# Fitting a helical minibinder to a DUF4913 domain-containing protein

The site on this target, a DUF4913 domain-containing protein, poses a problem of mixed chemistry: its helices and loops place aromatic and aliphatic side chains beside glutamates and arginines. Covering nonpolar surface is generally favorable, but taking water away from a charge is costly unless a partner compensates.

Target sequence: MTTDTAAGTPGRTWEREAKRENPPPPAPEEPAPPKFILYLEGPEYADTLRRLTLWTHHVLLPVYGREVTSTAPWCGRWWEHPEAVAQLHGLWLAWGDMTGPGSEAIGPANWHRDYLGPVMSALRDPQGPFAGCKPGAHRAKEAPPVDILDPFGPPPGAPPPAG

Starting binder, 77 residues: NPRAKRLRKELRNREATYEVMSEMYEDEIEELEEEAGDDDGEGKKRVKAAKAEFKEQKEDMKRKIKGLKEMLAEEEQ

Predicted starting complex, target first:
Amino acid sequence: MTTDTAAGTPGRTWEREAKRENPPPPAPEEPAPPKFILYLEGPEYADTLRRLTLWTHHVLLPVYGREVTSTAPWCGRWWEHPEAVAQLHGLWLAWGDMTGPGSEAIGPANWHRDYLGPVMSALRDPQGPFAGCKPGAHRAKEAPPVDILDPFGPPPGAPPPAG
Amino acid sequence: NPRAKRLRKELRNREATYEVMSEMYEDEIEELEEEAGDDDGEGKKRVKAAKAEFKEQKEDMKRKIKGLKEMLAEEEQ
């Protein structure tokens, strides 16, 4: 692997810690699997996002990044797109399962076929989450509107439920 | 208030993200400076460009955090 764990350049004491953080996402030590980032909040979210960002910037993009065009967009501020964060976190979790310690020899080929290809195709779709973003020019997306936020909850005008 | 709850979660996430990205920016700047050396004009140029980019990104994150705080204050009235 040509990509290093340190955030783009080597350091001192953190070189050893960054290398531990840059390898595939931590293989479970037989505890519960890592939580998907959309369930996280606060410090757990930030730690996961930092680790995902290190992997994305030092492993994924240097190896698999392609030229940015209007028909294959990529946002340099991808972390501002919730869909991209979610898709890349799922891709990274699959990376750990398919290529990490204890995985089968065919795991990397399957990862490319089953996860990398579809995820990058979805993200770089001209109508996908990065549509309208250009190098150096992030464009946030708005969620589609919903007519009623809680259509199956208490009727309008009812007292709010506790908690 | 379900909307206030969602806004508080997003605010907490963006504040934590600001901290994380600020640390990454500082680490990357330090490493670029170590690579540049004293007489490496191209290396110093890369350091200056990275500092400008990271400053802009941090300011944008602060603006989003400020906007969320204002929305949350209005919602909790």

Nothing here rests on measurement; structures and outcomes alike are predicted. Each step makes replacements in the baseline, the best binder so far, and is compared with it.

## Step 1: p.Arg12His/p.Glu34Arg/p.Lys64Arg

Introducing these replacements leaves predicted affinity about the same. On binder helix 1, His12 exchanges arginine's salt bridge to target Glu41 for a hydrogen bond and adds packing on target Pro43. On helix 2, Arg64 preserves the salt bridge to target Glu80, while position 34 has no lasting contact either way. The pose shifts, and the baseline stays.

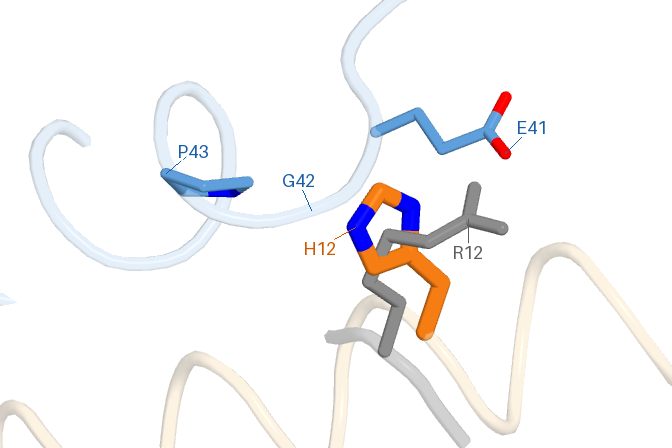
The replacement p.Arg12His beside target Glu41, Gly42 and Pro43, with the old side chain gray, the new one orange and target residues blue. In every panel, a dashed line is a polar contact in that particular model; a bond that most other predictions lack is treated as absent in the text.

## Step 2: p.Lys9Tyr/p.Glu31Leu/p.Lys64Arg

The outcome is a predicted loss of binding. Binder Lys9 lies against target Glu41 in the baseline, and binder Glu31 grazes the target's N-terminal stretch. The variant cannot be placed reliably. Since Arg64 is tolerated in step 1, suspicion falls on the other two replacements.

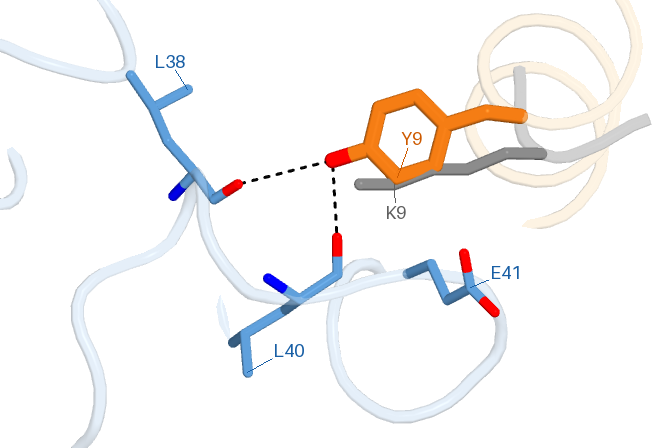
The replacement p.Lys9Tyr with target Leu38, Leu40 and Glu41.

## Step 3: p.Arg12Trp/p.Asn13Asp/p.Lys64Gly

As a result of these replacements, predicted affinity falls, and the bound position becomes uncertain. The binder gives up its salt bridges to target Glu41 and Glu80. Its Asn13, which hydrogen-bonds to the backbone of target Gly42, becomes an acid, so charge mismatch is a plausible cause.

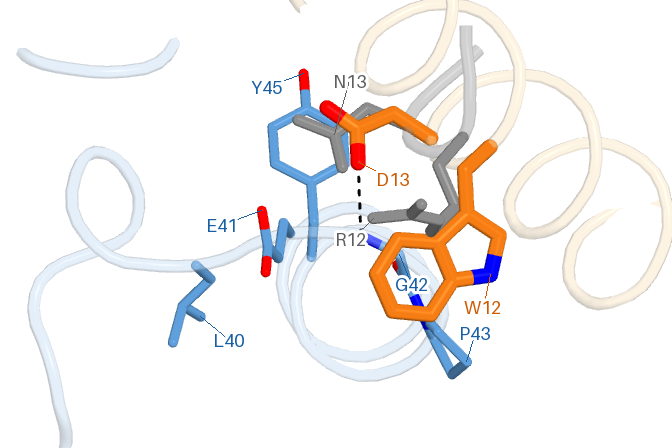
The replacements p.Arg12Trp/p.Asn13Asp near target Glu41, Gly42 and Tyr45.

## Step 4: p.Asn13Ile/p.Met21Gln/p.Asp27Glu

After these replacements, computed affinity is lower, with no dependable pose. Isoleucine cannot reproduce the side-chain hydrogen bond of binder Asn13, and Gln21 brings polarity near target Thr53 and Trp79. Either might matter, as might lengthening the acid near target Arg50.

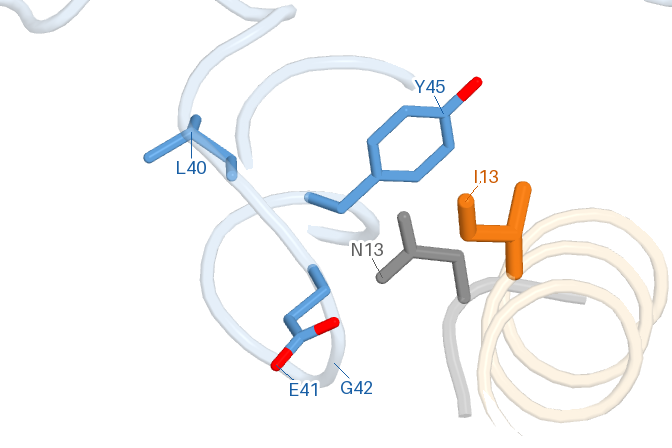
The replacement p.Asn13Ile with target Leu40, Glu41, Gly42 and Tyr45.

## Step 5: p.Ala16Leu

Introducing p.Ala16Leu raises predicted affinity, and the variant becomes the baseline. On helix 1, alanine reaches only target Gly42, whereas leucine also reaches Tyr45. Glycine has no side chain, so leucine probably fills the space beside it and buries more nonpolar surface.

The pose also shifts. Binder Thr17 gains a hydrogen bond to target Tyr45 and packing on target Trp79, and binder Arg14 bonds to the backbone of target Glu80. The binder's Arg12 and Lys64 lose their salt bridges, and its Asn13 loses the bond to target Gly42. One replacement can reorganize contacts well beyond its own.

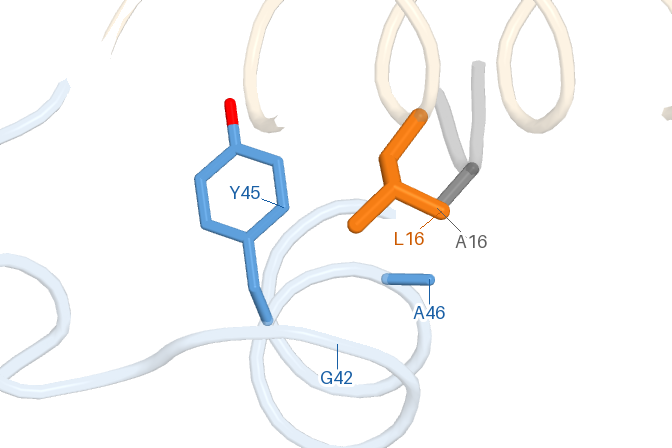
The replacement p.Ala16Leu with target Gly42, Tyr45 and Ala46.

## Step 6: p.Tyr25Phe

The outcome is no real change in predicted binding. Without its hydroxyl, this helix 1 ring settles against target Trp79, which it previously only brushes. The closer contact brings no evident benefit, and the baseline keeps Tyr25.

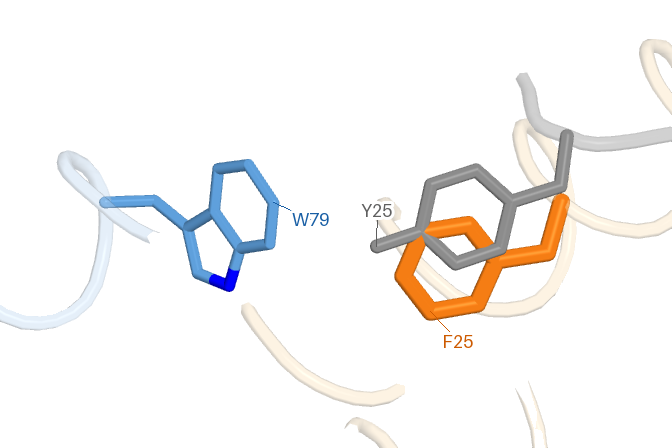
The replacement p.Tyr25Phe beside target Trp79.

## Step 7: p.Arg3Thr/p.Glu23Pro/p.Met24Asn

As a result of these replacements, much predicted affinity is lost, and no reliable pose emerges. In the baseline, binder Arg3 rests on target Ile148, binder Glu23 pairs with target Arg50, and binder Met24 covers target Arg50, Thr53 and Leu54. Proline removes the charge and may distort helix 1, while asparagine offers little nonpolar surface.

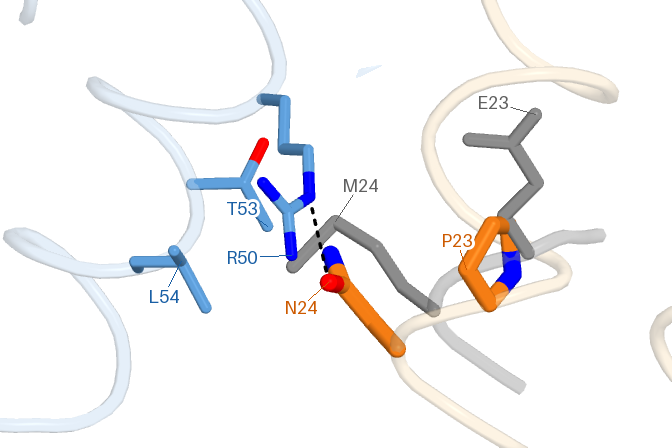
The replacements p.Glu23Pro/p.Met24Asn with target Arg50, Thr53 and Leu54.

## Step 8: p.Thr17Ile/p.Met24Val/p.Asp60Gln

After these replacements, modelled affinity is lower. Binder Ile17 loses threonine's hydrogen bond to target Tyr45 and most of its packing, and binder Val24 falls short of target Leu54. On helix 2, Gln60 turns a salt bridge with target Arg77 into a hydrogen bond. The shifted pose adds polar contacts to target Arg50 and His57, apparently too little to compensate.

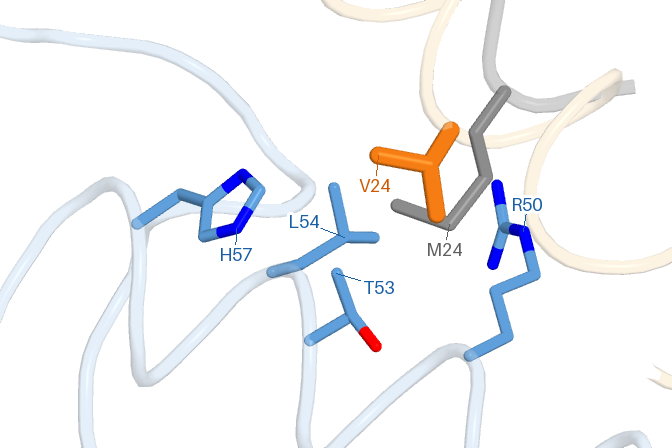
The replacement p.Met24Val with target Arg50, Thr53, Leu54 and His57.

## Step 9: p.Arg3Gln/p.Thr17His/p.Gln57Asp

Introducing these replacements sharply lowers predicted affinity and leaves the pose unresolved. Histidine may be too bulky for threonine's place among target Tyr45, Leu49 and Trp79. Aspartate shortens and charges a helix 2 side chain that lies on target Arg77 and Trp79. Neither effect can be separated from the change at binder position 3.

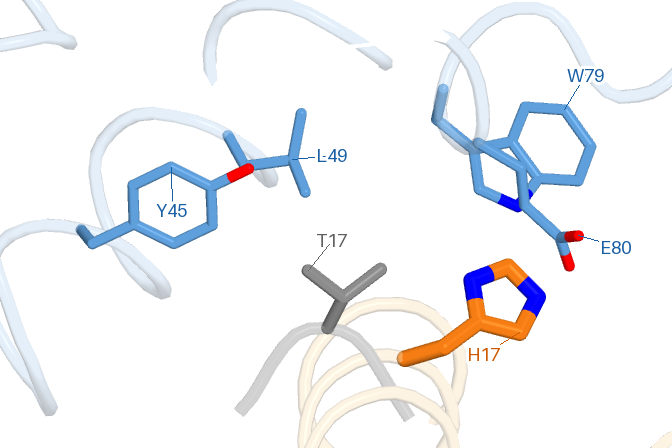
The replacement p.Thr17His with target Tyr45, Leu49, Trp79 and Glu80.

## Step 10: p.Arg3Gln/p.Leu16Ile/p.Tyr25Gln

The outcome is a predicted gain in binding, and all three replacements enter the baseline. Binder Ile16 keeps contact with target Gly42 and Tyr45 and adds Ala46. The glutamines make no steady contact, giving up packing on target Ile148 and a light touch on target Trp79. Isoleucine's shape may suit this surface better, though the step does not isolate it.

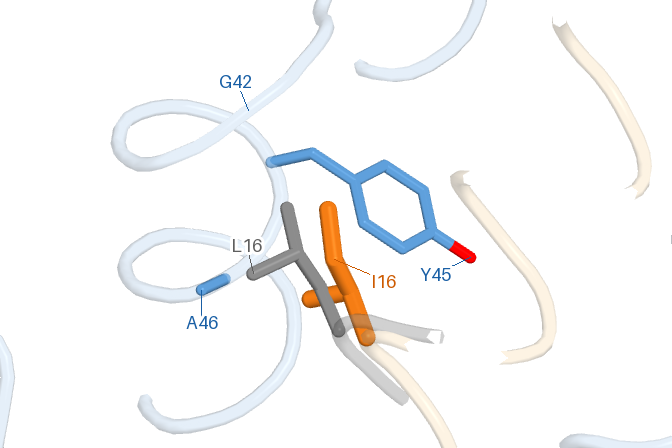
The replacement p.Leu16Ile with target Gly42, Tyr45 and Ala46.

## Step 11: p.Arg12Lys/p.Met24Phe/p.Ile29Val

As a result of these replacements, predicted affinity is gained, and all three are carried forward. Binder Phe24 covers target Arg50, Thr53 and Leu54 as methionine does, but a broad, rigid ring may do so more effectively. Binder Lys12 drops the salt bridge to target Glu41 that arginine has by now regained, and binder position 29 still makes no steady contact. Binder Asn13 also gains a bond to the backbone of target Leu40, so the credit is uncertain.

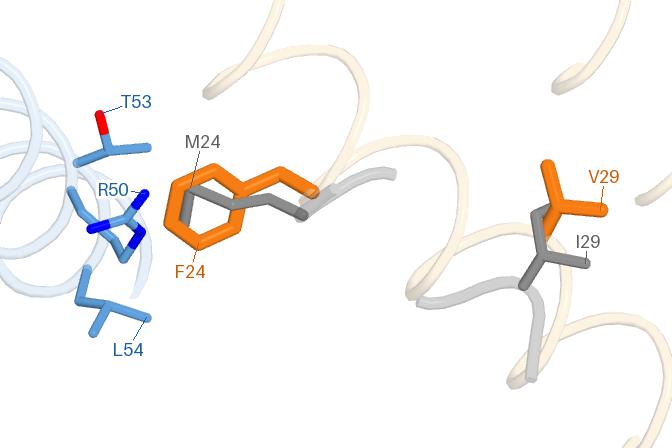
The replacements p.Met24Phe/p.Ile29Val with target Arg50, Thr53 and Leu54.

## Step 12: p.Lys9Arg/p.Ile16Arg/p.Met21Ser

After these replacements, predicted affinity is far lower, with no trustworthy pose. Binder Arg16 puts a long, charged chain where isoleucine packs, and serine is probably too small to match binder Met21 against target Leu49, Thr53 and Trp79. The bond from binder Lys9 to the backbone of target Leu38 may also suffer.

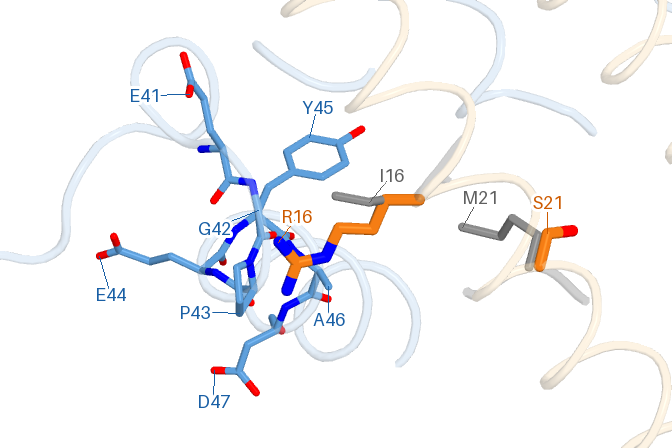
The replacements p.Ile16Arg/p.Met21Ser, laid onto the baseline pose, with target Glu41 through Asp47.

## Step 13: p.Thr17Val

Introducing p.Thr17Val lowers predicted affinity. Valine is close to threonine in shape, with a methyl in place of the hydroxyl. It keeps the packing on target Leu49 and Trp79 but loses the hydrogen bond to target Tyr45. Bonds to the target backbone at Leu38, Leu40 and Glu80 also vanish, while one appears at Trp79. The hydroxyl seems to help align the helix.

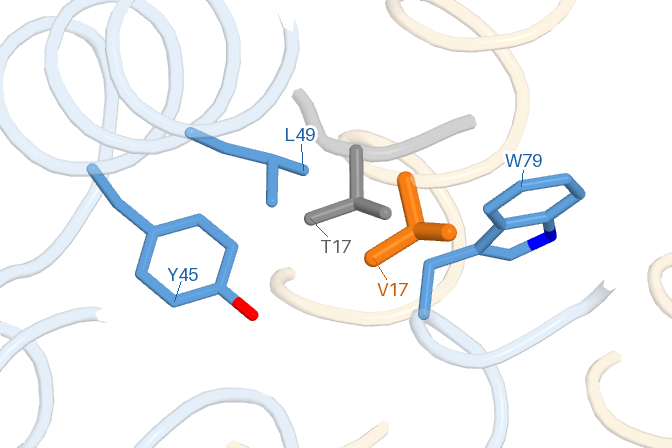
The replacement p.Thr17Val with target Tyr45, Leu49 and Trp79.

## Step 14: p.Gln3Phe/p.Glu53Thr/p.Glu56Tyr

The outcome is a large predicted loss of binding. Binder Gln3 rests on target Ile148 in this baseline, but phenylalanine does not. On helix 2, Thr53 loses the salt bridge to target Arg77, which position 56 only grazes in either form. Packing on target Trp79 and His138 also diminishes. Removing two acids near an arginine plausibly loosens this helix.

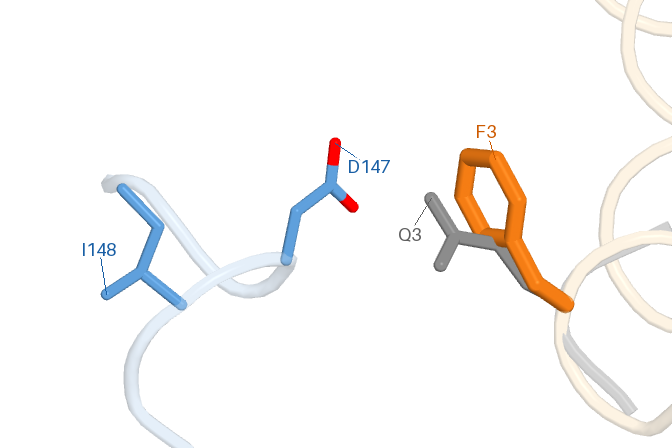
The replacement p.Gln3Phe with target Asp147 and Ile148.

## Step 15: p.Ile16Val/p.Glu23Asp/p.Glu56Leu

As a result of these replacements, computed affinity falls. Binder Val16 no longer reaches target Tyr45, and binder Thr17 loses its bond to that tyrosine. Binder Asp23 keeps the salt bridge to target Arg50 and binder Leu56 remains peripheral, making the smaller residue 16 the likeliest cause, though unproven.

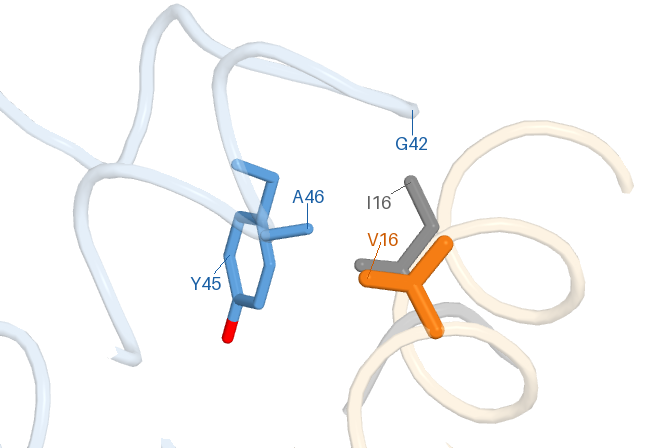
The replacement p.Ile16Val with target Gly42, Tyr45 and Ala46.

## Step 16: p.Phe24Val

After p.Phe24Val, predicted affinity is far lower. Valine retains only target Thr53, losing Arg50 and Leu54. Bonds to the target backbone disappear elsewhere, despite new contacts from binder Lys64 to target Glu80 and His138. Being nonpolar is apparently insufficient here, and the side chain also needs reach.

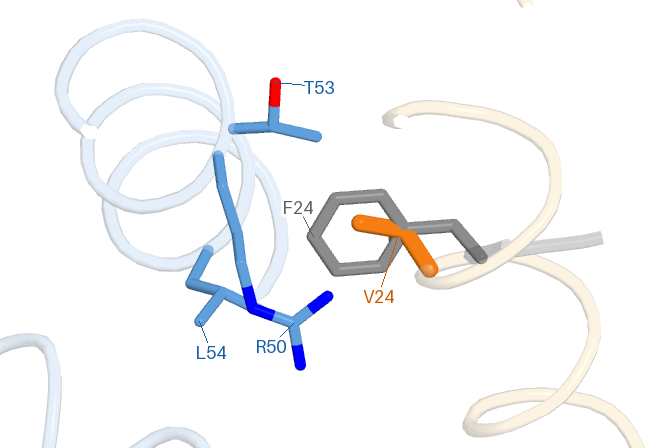
The replacement p.Phe24Val with target Arg50, Thr53 and Leu54.

## The resulting design

The best design comes from step 11 and carries p.Arg3Gln/p.Arg12Lys/p.Ala16Ile/p.Met24Phe/p.Tyr25Gln/p.Ile29Val. It is predicted to bind far better than the start, with a confidently modelled interface.

Final sequence: NPQAKRLRKELKNREITYEVMSEFQEDEVEELEEEAGDDDGEGKKRVKAAKAEFKEQKEDMKRKIKGLKEMLAEEEQ

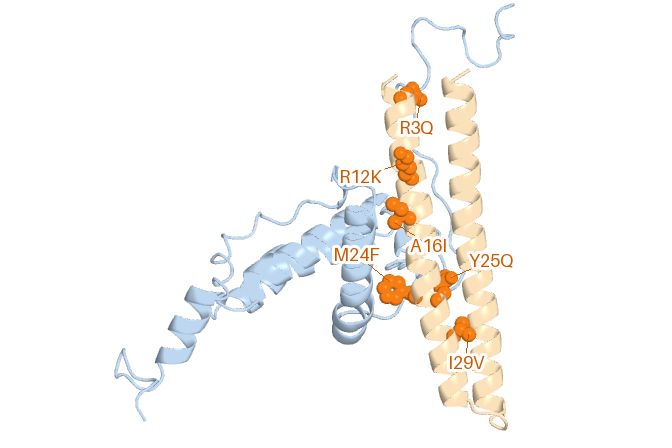
The whole final complex, with the target pale blue, the binder pale orange and side chains that differ from the start as orange spheres.

## What this target wants

The predictions favor a closely fitted face on binder helix 1. Position 16 suits isoleucine or leucine, large enough to reach target Tyr45. Position 17 suits threonine, whose hydroxyl bonds to that tyrosine. Position 24 suits a large nonpolar group such as phenylalanine, spanning target Arg50, Thr53 and Leu54. Binder Val20 and Met21 pack between them.

Polar contacts surround this face, although their individual worth is less certain. Binder Lys9 and Asn13 bond to the target backbone, binder Arg14 pairs with target Glu80, and binder Glu23 with target Arg50. On helix 2, Glu53 and Asp60 pair with target Arg77, while binder Gln57 and Met61 cover target Trp79.

The predictions most directly disfavor shrinking binder residue 24 or removing the hydroxyl at 17. Combined replacements also caution against charge or reduced size at 16, proline within helix 1, and stripping the acids that face target Arg77.